Interviewer: An isoleucine sits on a loop of LppP, a putative lipoprotein from Mycobacterium tuberculosis, right where a 90-residue minibinder meets it.

The target's sequence is: CAWKPPTTRPSPPNTCKDSDGPTADTVRQAIAAVPIVVPGSKWVEITRGHTRNCRLHWVQIIPTIASQSTPQQLLFFDRNIPLGSPTRNPKPYITVLPAGDDTVTVQYQWQIGSDQECCPTGIGTVRFHIGSDGKLEALGSIPHQ

The starting binder's sequence is: SSYVAEAGDYRFTMEPFGDYLRIRLYDRRTGRWHVLFISGDTEELYRIIEHVFRNDPEALAAFADFLQRNAERFGFSAEEIERVLRRLLQ

Modelled complex:
Amino acid sequence: CAWKPPTTRPSPPNTCKDSDGPTADTVRQAIAAVPIVVPGSKWVEITRGHTRNCRLHWVQIIPTIASQSTPQQLLFFDRNIPLGSPTRNPKPYITVLPAGDDTVTVQYQWQIGSDQECCPTGIGTVRFHIGSDGKLEALGSIPHQ
Amino acid sequence: SSYVAEAGDYRFTMEPFGDYLRIRLYDRRTGRWHVLFISGDTEELYRIIEHVFRNDPEALAAFADFLQRNAERFGFSAEEIERVLRRLLQ
Repeated sequence: CAWKPPTTRPSPPNTCKDSDGPTADTVRQAIAAVPIVVPGSKWVEITRGHTRNCRLHWVQIIPTIASQSTPQQLLFFDRNIPLGSPTRNPKPYITVLPAGDDTVTVQYQWQIGSDQECCPTGIGTVRFHIGSDGKLEALGSIPHQ
Repeated sequence: SSYVAEAGDYRFTMEPFGDYLRIRLYDRRTGRWHVLFISGDTEELYRIIEHVFRNDPEALAAFADFLQRNAERFGFSAEEIERVLRRLLQ
């Protein structure tokens, strides 16, 4: 029903080494490259995760000034190598679902018709992995581009 | 470690989040919420509040009351908060 932003809570046990993920500097630079979409705000990391094989990492960012429908972005990394964002433009209502072995499943939602901001009825998922060319690859279509 | 308060039709929560203070505010009448990440700079505080409440003076009044009552929890002096609020409420 209603989408809510991720809350701060204890992370699940991390079976990966710290060196398996992007460094703080790599993440900071990747965030800095995302254009600001809310005037007077900047991007802040609210959560992150990785595949069970510890290779594909993601960071979820949201503006420091946000509401229910404020666009967000994901940043993907092959360990410490930036892979960029899954969508050119930030999108609202992003939820990253529990990881697979080498895939990340992302749920997108969107308002349809007269949907209220709290309660988007559009919903879809897409899986991402690192393709054979080393680039981020969607397995299927990204919903509601 | 979160703190919850209410003022009028608004519910506010406050909690640490990395280098930020994360404030969530919920308007019970409309079902709308905002999430604010504040790093402790009074100019940043002013800009965020002005932006969020630019066209909602009732919400601004409720949030101003919340800030005045809780200034020290935010890491600001009462004097700093009063100065920010005077700029916002004129």

How do they fit together?

Designer: None of these binders has been made or tested, so every structure and binding effect here is a prediction. That isoleucine is the target's I65, and the binder's first helix rests against it. On either side, target T64 and A66 form backbone hydrogen bonds with the binder's fourth strand. Nearby, target V44, I46 and I62 offer a nonpolar patch.

Interviewer: The first design makes two edits to the binder, M14L and V35M. M14, on the second strand, has no lasting target contact, while V35, on the fourth, pairs its backbone with target A66. What happens?

Designer: Predicted affinity increases, and both edits are kept. M35 retains the backbone bond and also reaches target P5. Its longer nonpolar side chain may help, but this design cannot separate that from M14L.

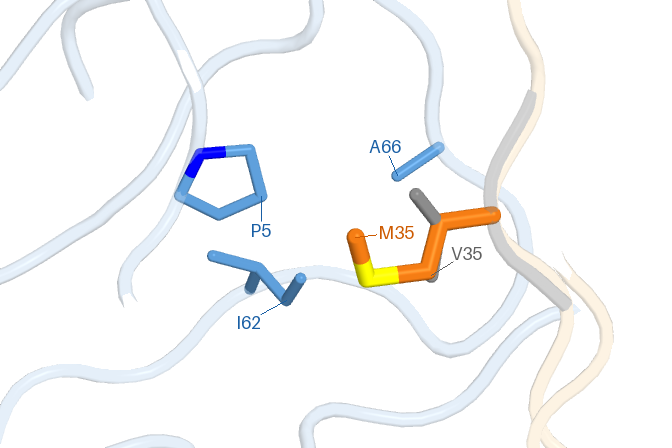
V35M is shown near target P5, I62 and A66, with the old side chain gray, the new one orange and target residues blue. These views use one predicted model apiece and draw its polar contacts as dashes; only those that persist from model to model count as bonds in the text.

Interviewer: Y20, on the third strand, lies against target V44 and T64. What about Y20H?

Designer: It is expected to reduce affinity, so tyrosine stays. Histidine only grazes those residues, and binder W33 loses a backbone hydrogen bond to target Q68. The smaller, more polar ring probably covers this surface less well.

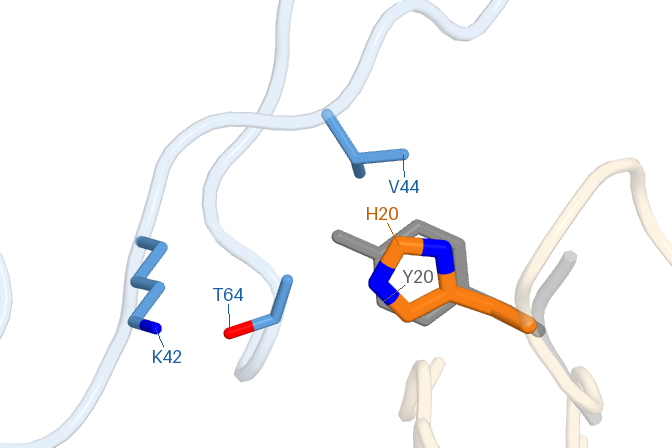
Y20H appears with target K42, V44 and T64.

Interviewer: And F17H, where a second-strand phenylalanine rests on target I46?

Designer: That is predicted to be harmless but no improvement, and it is not kept. Histidine still meets I46 and hydrogen-bonds to the backbone of target E45, while binder M35 also reaches I46. The new bond may merely repay the cost of taking a polar ring out of water.

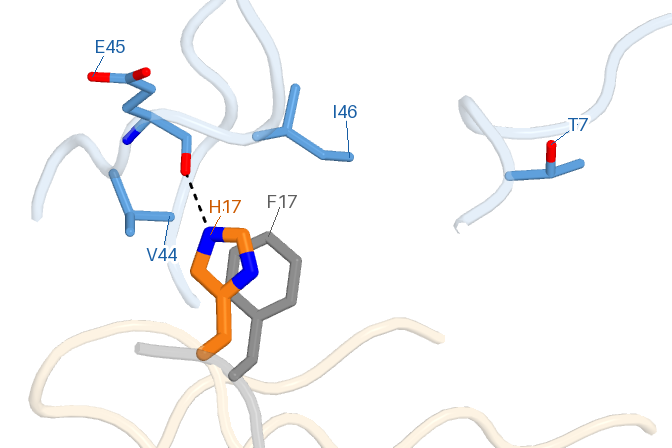
F17H is seen beside target V44, E45 and I46.

Interviewer: F74L changes a second-helix residue with no regular contact with the target. Does it register?

Designer: It comes out slightly ahead in the prediction and is carried forward. Leucine makes no regular contact either, so the interface does not explain the small gain.

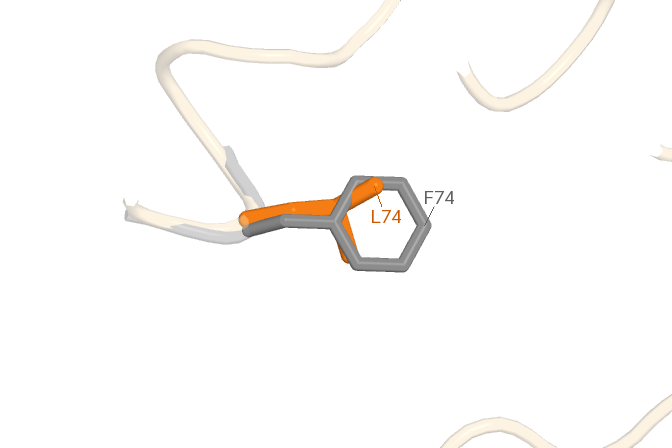
F74L is shown with no target residue close enough to draw.

Interviewer: R32, on the fourth strand, forms a salt bridge with target E117. How does R32K fare?

Designer: Predicted affinity is about level, so arginine remains. Lysine only brushes target Q68 and E117, while binder H34 settles against target S67. These shifts may offset each other.

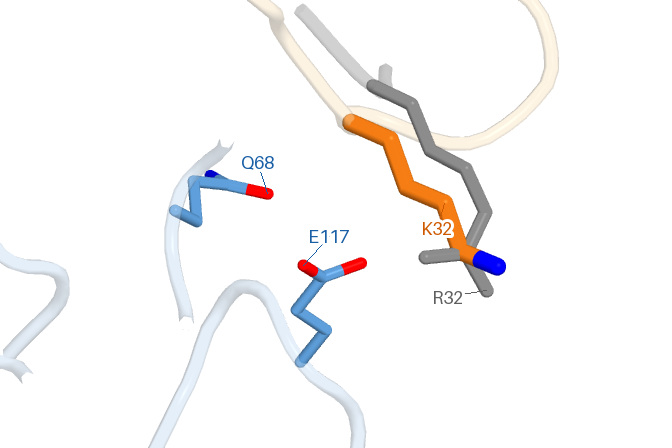
R32K appears beside target Q68 and E117.

Interviewer: The next design combines F17H, M35F, L36F and F37N. On the target, F17 touches I46, M35 meets P5 and A66, and L36 touches I65. F37 covers target V44, I46, I62 and T64, and pairs its backbone with T64.

Designer: The modelled interface deteriorates severely, and all four are dropped. The binder can no longer be placed reliably, so there are no new contacts to read. Putting a small, polar asparagine over the nonpolar patch is a plausible cause, though the two added rings could also crowd the fourth strand.

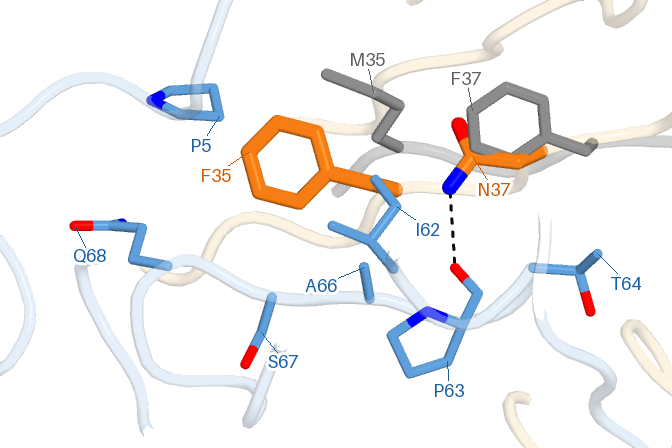
F37N and M35F are shown with target residues including P5, I62, T64 and A66.

Interviewer: What about M35K with I48L? M35 has those contacts with target P5 and A66, and I48, in the first helix, leans on target I65.

Designer: The pair is predicted to be very harmful and is discarded. K35 keeps the backbone bond but leaves P5, and L48 still touches I65. Binder R32 loses its salt bridge, and binder W33 loses target W3 and P5. A charge may be unwelcome in these nonpolar surroundings, or leucine's different branching may shift the helix.

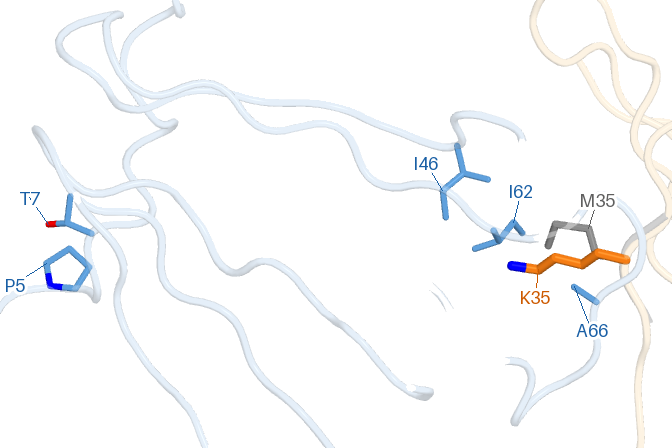
M35K is seen among target P5, T7, I46, I62 and A66.

Interviewer: Now R32K, H34I, E44D and L88V come together. R32 bridges to target E117, and H34 skims target A66 and S67. E44, in the first helix, now only grazes target K42, and L88, in the third, has no stable target contact.

Designer: The modelled interface improves, making this the best design so far. K32 holds the E117 bridge, D44 forms one with K42, I34 skims A66, and V88 stays out of contact. Binder H51 gains target P39 and G40, and binder V52 gains target I65, although Y20 loses target T64 and W33 loses target W3. The first helix seems to seat better, perhaps helped by the shorter aspartate, but no single edit can take the credit.

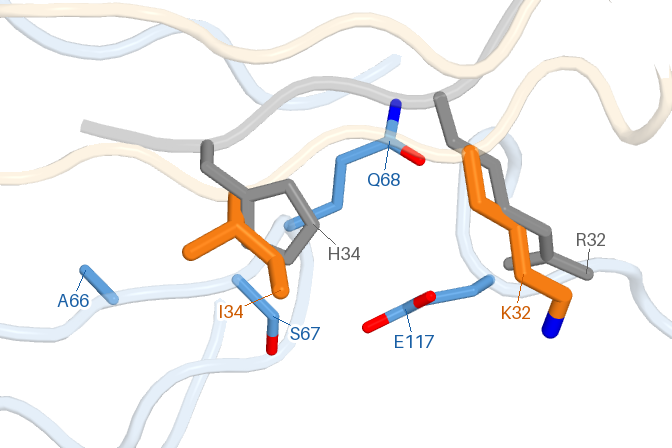
R32K and H34I appear with target A66, S67, Q68 and E117.

Interviewer: R47, also in the first helix, just brushes target G40. What does R47H do?

Designer: It finishes about even in the prediction and is not adopted. Histidine brushes G40 too, and binder D44 adds some packing against target K42. Neither side chain at position 47 appears to contribute much.

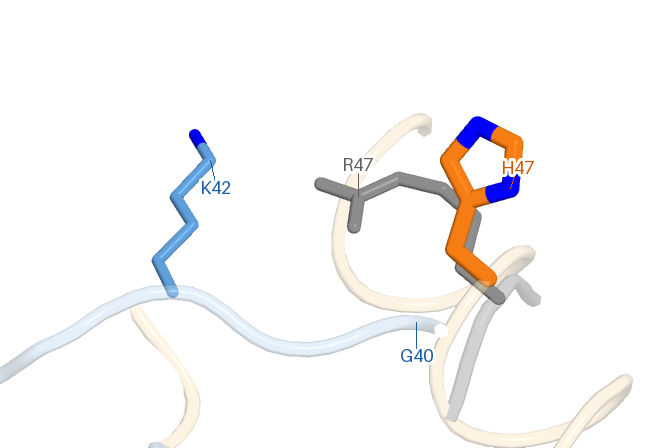
R47H is shown near target G40 and K42.

Interviewer: Consider R22Q, K32H, M35W and H51S. R22, on the third strand, hydrogen-bonds to the backbone of target P6. K32 pairs with target E117, M35 meets target P5 and A66, and H51 lies on target P39 and G40.

Designer: Predicted affinity decreases sharply, and the set is rejected. No trustworthy bound arrangement emerges. Tryptophan may be too bulky at 35, while the edits at 32 and 51 give up charge and packing surface, but their effects cannot be untangled.

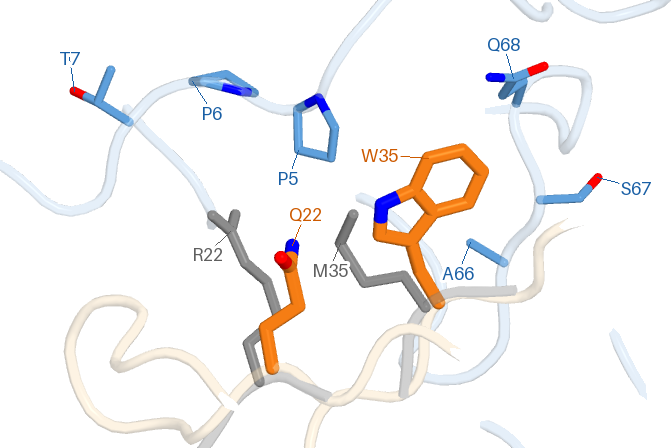
M35W and R22Q are seen with target residues including P5, P6, T7 and A66.

Interviewer: K32R alone would restore arginine where lysine now bridges to target E117. What follows?

Designer: It comes out far behind in the prediction, so lysine stays. Arginine forms the same bridge, and the contacts do not account for the loss. The two were about equal earlier, which suggests that the preference depends on the surrounding edits.

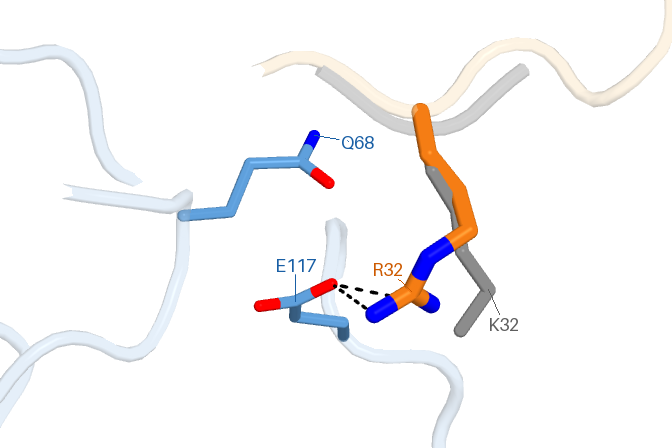
K32R appears next to target Q68 and E117.

Interviewer: M35V is another reversal, replacing the methionine that touches target P5 and pairs with target A66.

Designer: Predicted affinity hardly moves, and methionine is retained. Valine keeps the backbone bond without reaching P5. Binder D44 loses its salt bridge, while binder E15 gains target T8 and F17 gains target R9 and P10. Those gains may compensate, and they caution against treating methionine's contact with P5 as essential.

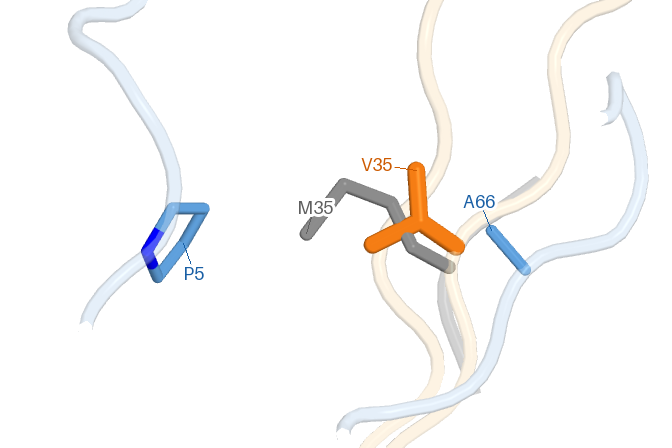
M35V is shown beside target P5 and A66.

Interviewer: What of R22T, at the arginine that hydrogen-bonds to the backbone of target P6?

Designer: It is expected to enhance affinity, and it joins the best design so far. Threonine makes no persistent target contact, so the gain has no evident source at the interface. Its branched side chain suits a strand and may steady the binder's sheet.

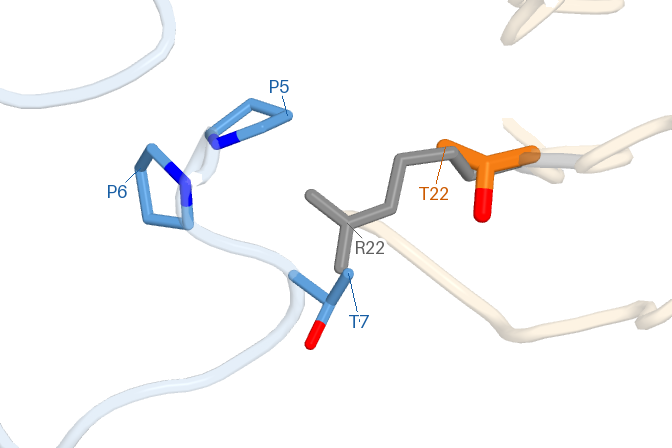
R22T is seen near target P5, P6 and T7.

Interviewer: R28 sits in a loop, without a lasting target contact. And R28K?

Designer: The edit is predicted to be harmless, with no gain to justify keeping it. Lysine also stays clear of the target, probably making this an even swap of charges. Elsewhere, binder H51 gains a hydrogen bond to the backbone of target P39, and Y20 slips off target V44.

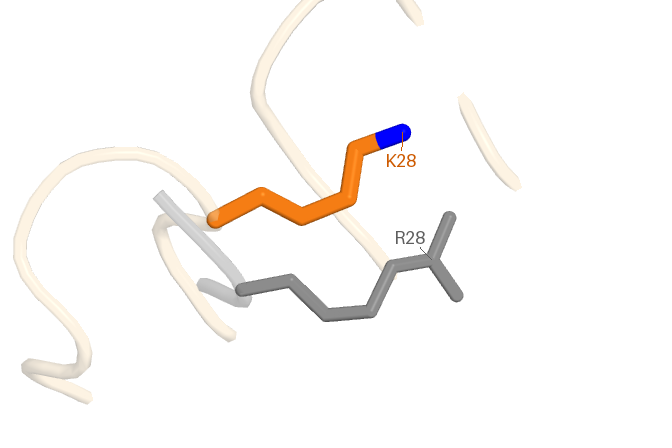
R28K is shown without target residues, as none is near enough.

Interviewer: Next come F17Y, W33Y, I34H and H51A. F17 rests on target I46, and W33 on target P5, S67 and Q68. I34 grazes target I65 and A66, and H51 covers target P39 and G40.

Designer: Together they are expected to reduce affinity greatly, and none is kept. Yet new contacts abound: Y17 hydrogen-bonds to target E45, Y33 to target Q68, and binder S1 and E15 engage target R9. H34 lies against target A66 and S67, and A51 against target I65. However, position 51 leaves P39 and G40, D44 loses its salt bridge, and binder V52 loses I65. Unsettling the first helix may outweigh all the additions.

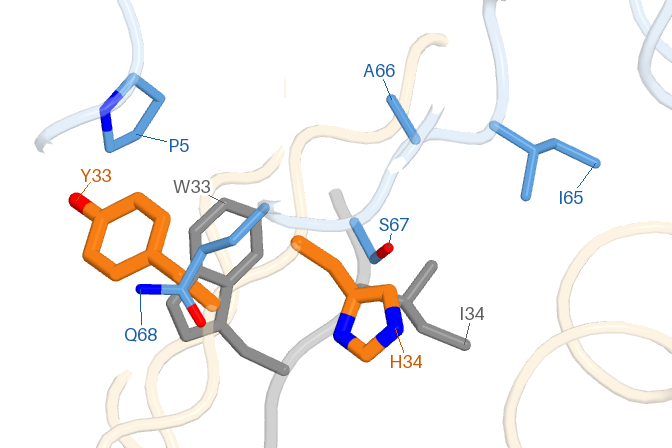
W33Y and I34H appear with target P5, I65, A66, S67 and Q68.

Interviewer: How about W33A with V52A? W33 spans target P5, S67 and Q68, and V52 touches target I65.

Designer: The modelled interface holds about steady, and the best design so far stands. A33 touches Q68 and makes a backbone hydrogen bond to it, while A52 still reaches I65. Binder R24 takes up P5, F17 gains target T8, and I34 gains I65. Neighbors apparently can fill in for the lost bulk.

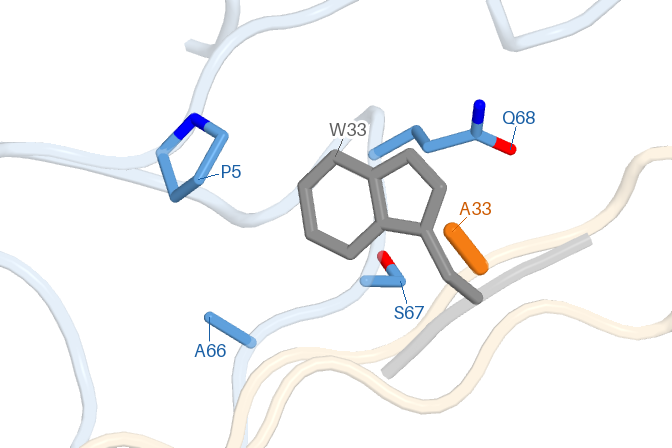
W33A is seen with target P5, A66, S67 and Q68.

Interviewer: Y20L and F37Q change the tyrosine on target V44 and the phenylalanine across target V44, I46, I62 and T64. What is the result?

Designer: This design falls far behind in the prediction and is set aside. Its position on the target is too uncertain to describe. As with F37N, a polar amide replaces the ring over the nonpolar patch, which points toward F37, although Y20L may contribute.

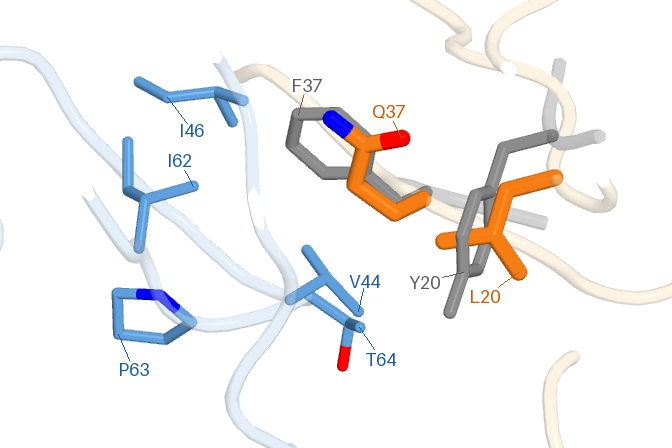
F37Q and Y20L are shown with target V44, I46, I62, P63 and T64.

Interviewer: E72R reverses a charge in the second helix, at a residue with no sustained target contact. Does it matter?

Designer: Predicted affinity is essentially unchanged, so glutamate stays. Arginine finds no target partner either, probably being too remote, though binder Y20 loses its contact with target V44.

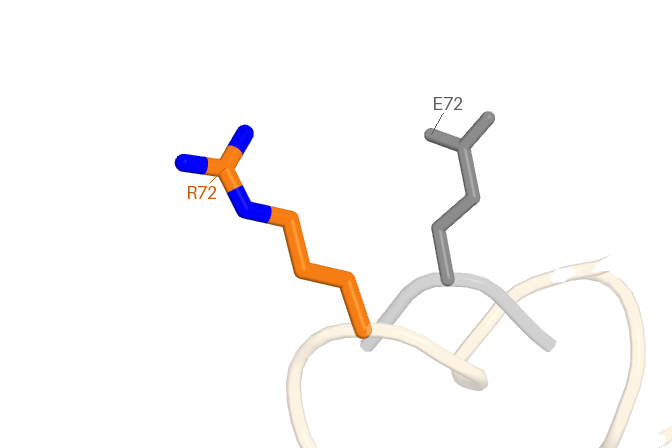
E72R appears with no target residue in drawing range.

Interviewer: And I48F, where the first helix's isoleucine leans on target I65?

Designer: That is predicted to be strongly harmful, and isoleucine is retained. Phenylalanine still touches I65, and some contacts appear, including a salt bridge from binder D41 to target K42. But L36 loses I65, H51 loses target G40, and Y20 loses target V44. The larger ring probably disturbs the close fit around I65.

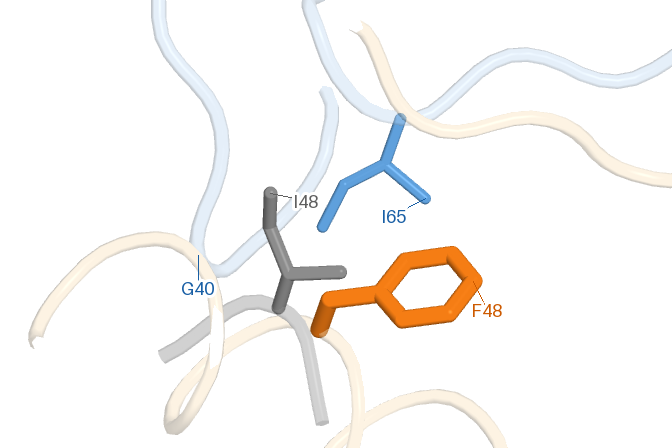
I48F is seen beside target G40 and I65.

Interviewer: Which design is best overall?

Designer: The one carrying M14L, R22T, R32K, H34I, V35M, E44D, F74L and L88V. It comes out far ahead of the start in the prediction, and its interface is modelled with confidence.

Its sequence is: SSYVAEAGDYRFTLEPFGDYLTIRLYDRRTGKWIMLFISGDTEDLYRIIEHVFRNDPEALAAFADFLQRNAERLGFSAEEIERVLRRVLQ

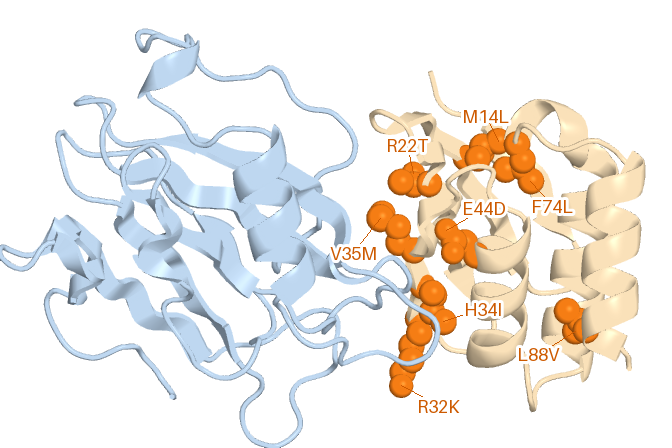
The whole final complex is shown with the target pale blue, the binder pale orange and the side chains that differ from the start as orange spheres.

Interviewer: So what does this target want from a binder?

Designer: The predictions favor a strand whose backbone pairs with target A66 and T64 through binder positions 35 and 37. They favor aromatic cover for the nonpolar patch, with F37 across it, Y20 on target V44 and F17 on target I46. Histidine is tolerated at 17 but unfavorable at 20. Methionine or valine serves at 35, and W33, despite its broad contact, appears replaceable.

Around target I65, they favor the aliphatic side chains of L36, I48 and V52, flanked by H51 on target P39 and G40 and an acidic D44 facing target K42. Threonine is preferred to arginine at 22, and so is lysine at 32 once the surrounding edits are in place, though contacts explain neither preference.

They argue directly against phenylalanine at 48. Polar amides at 37, lysine or large rings at 35, and small residues at 51 also look worth avoiding, with less certainty, because each appears only alongside other edits.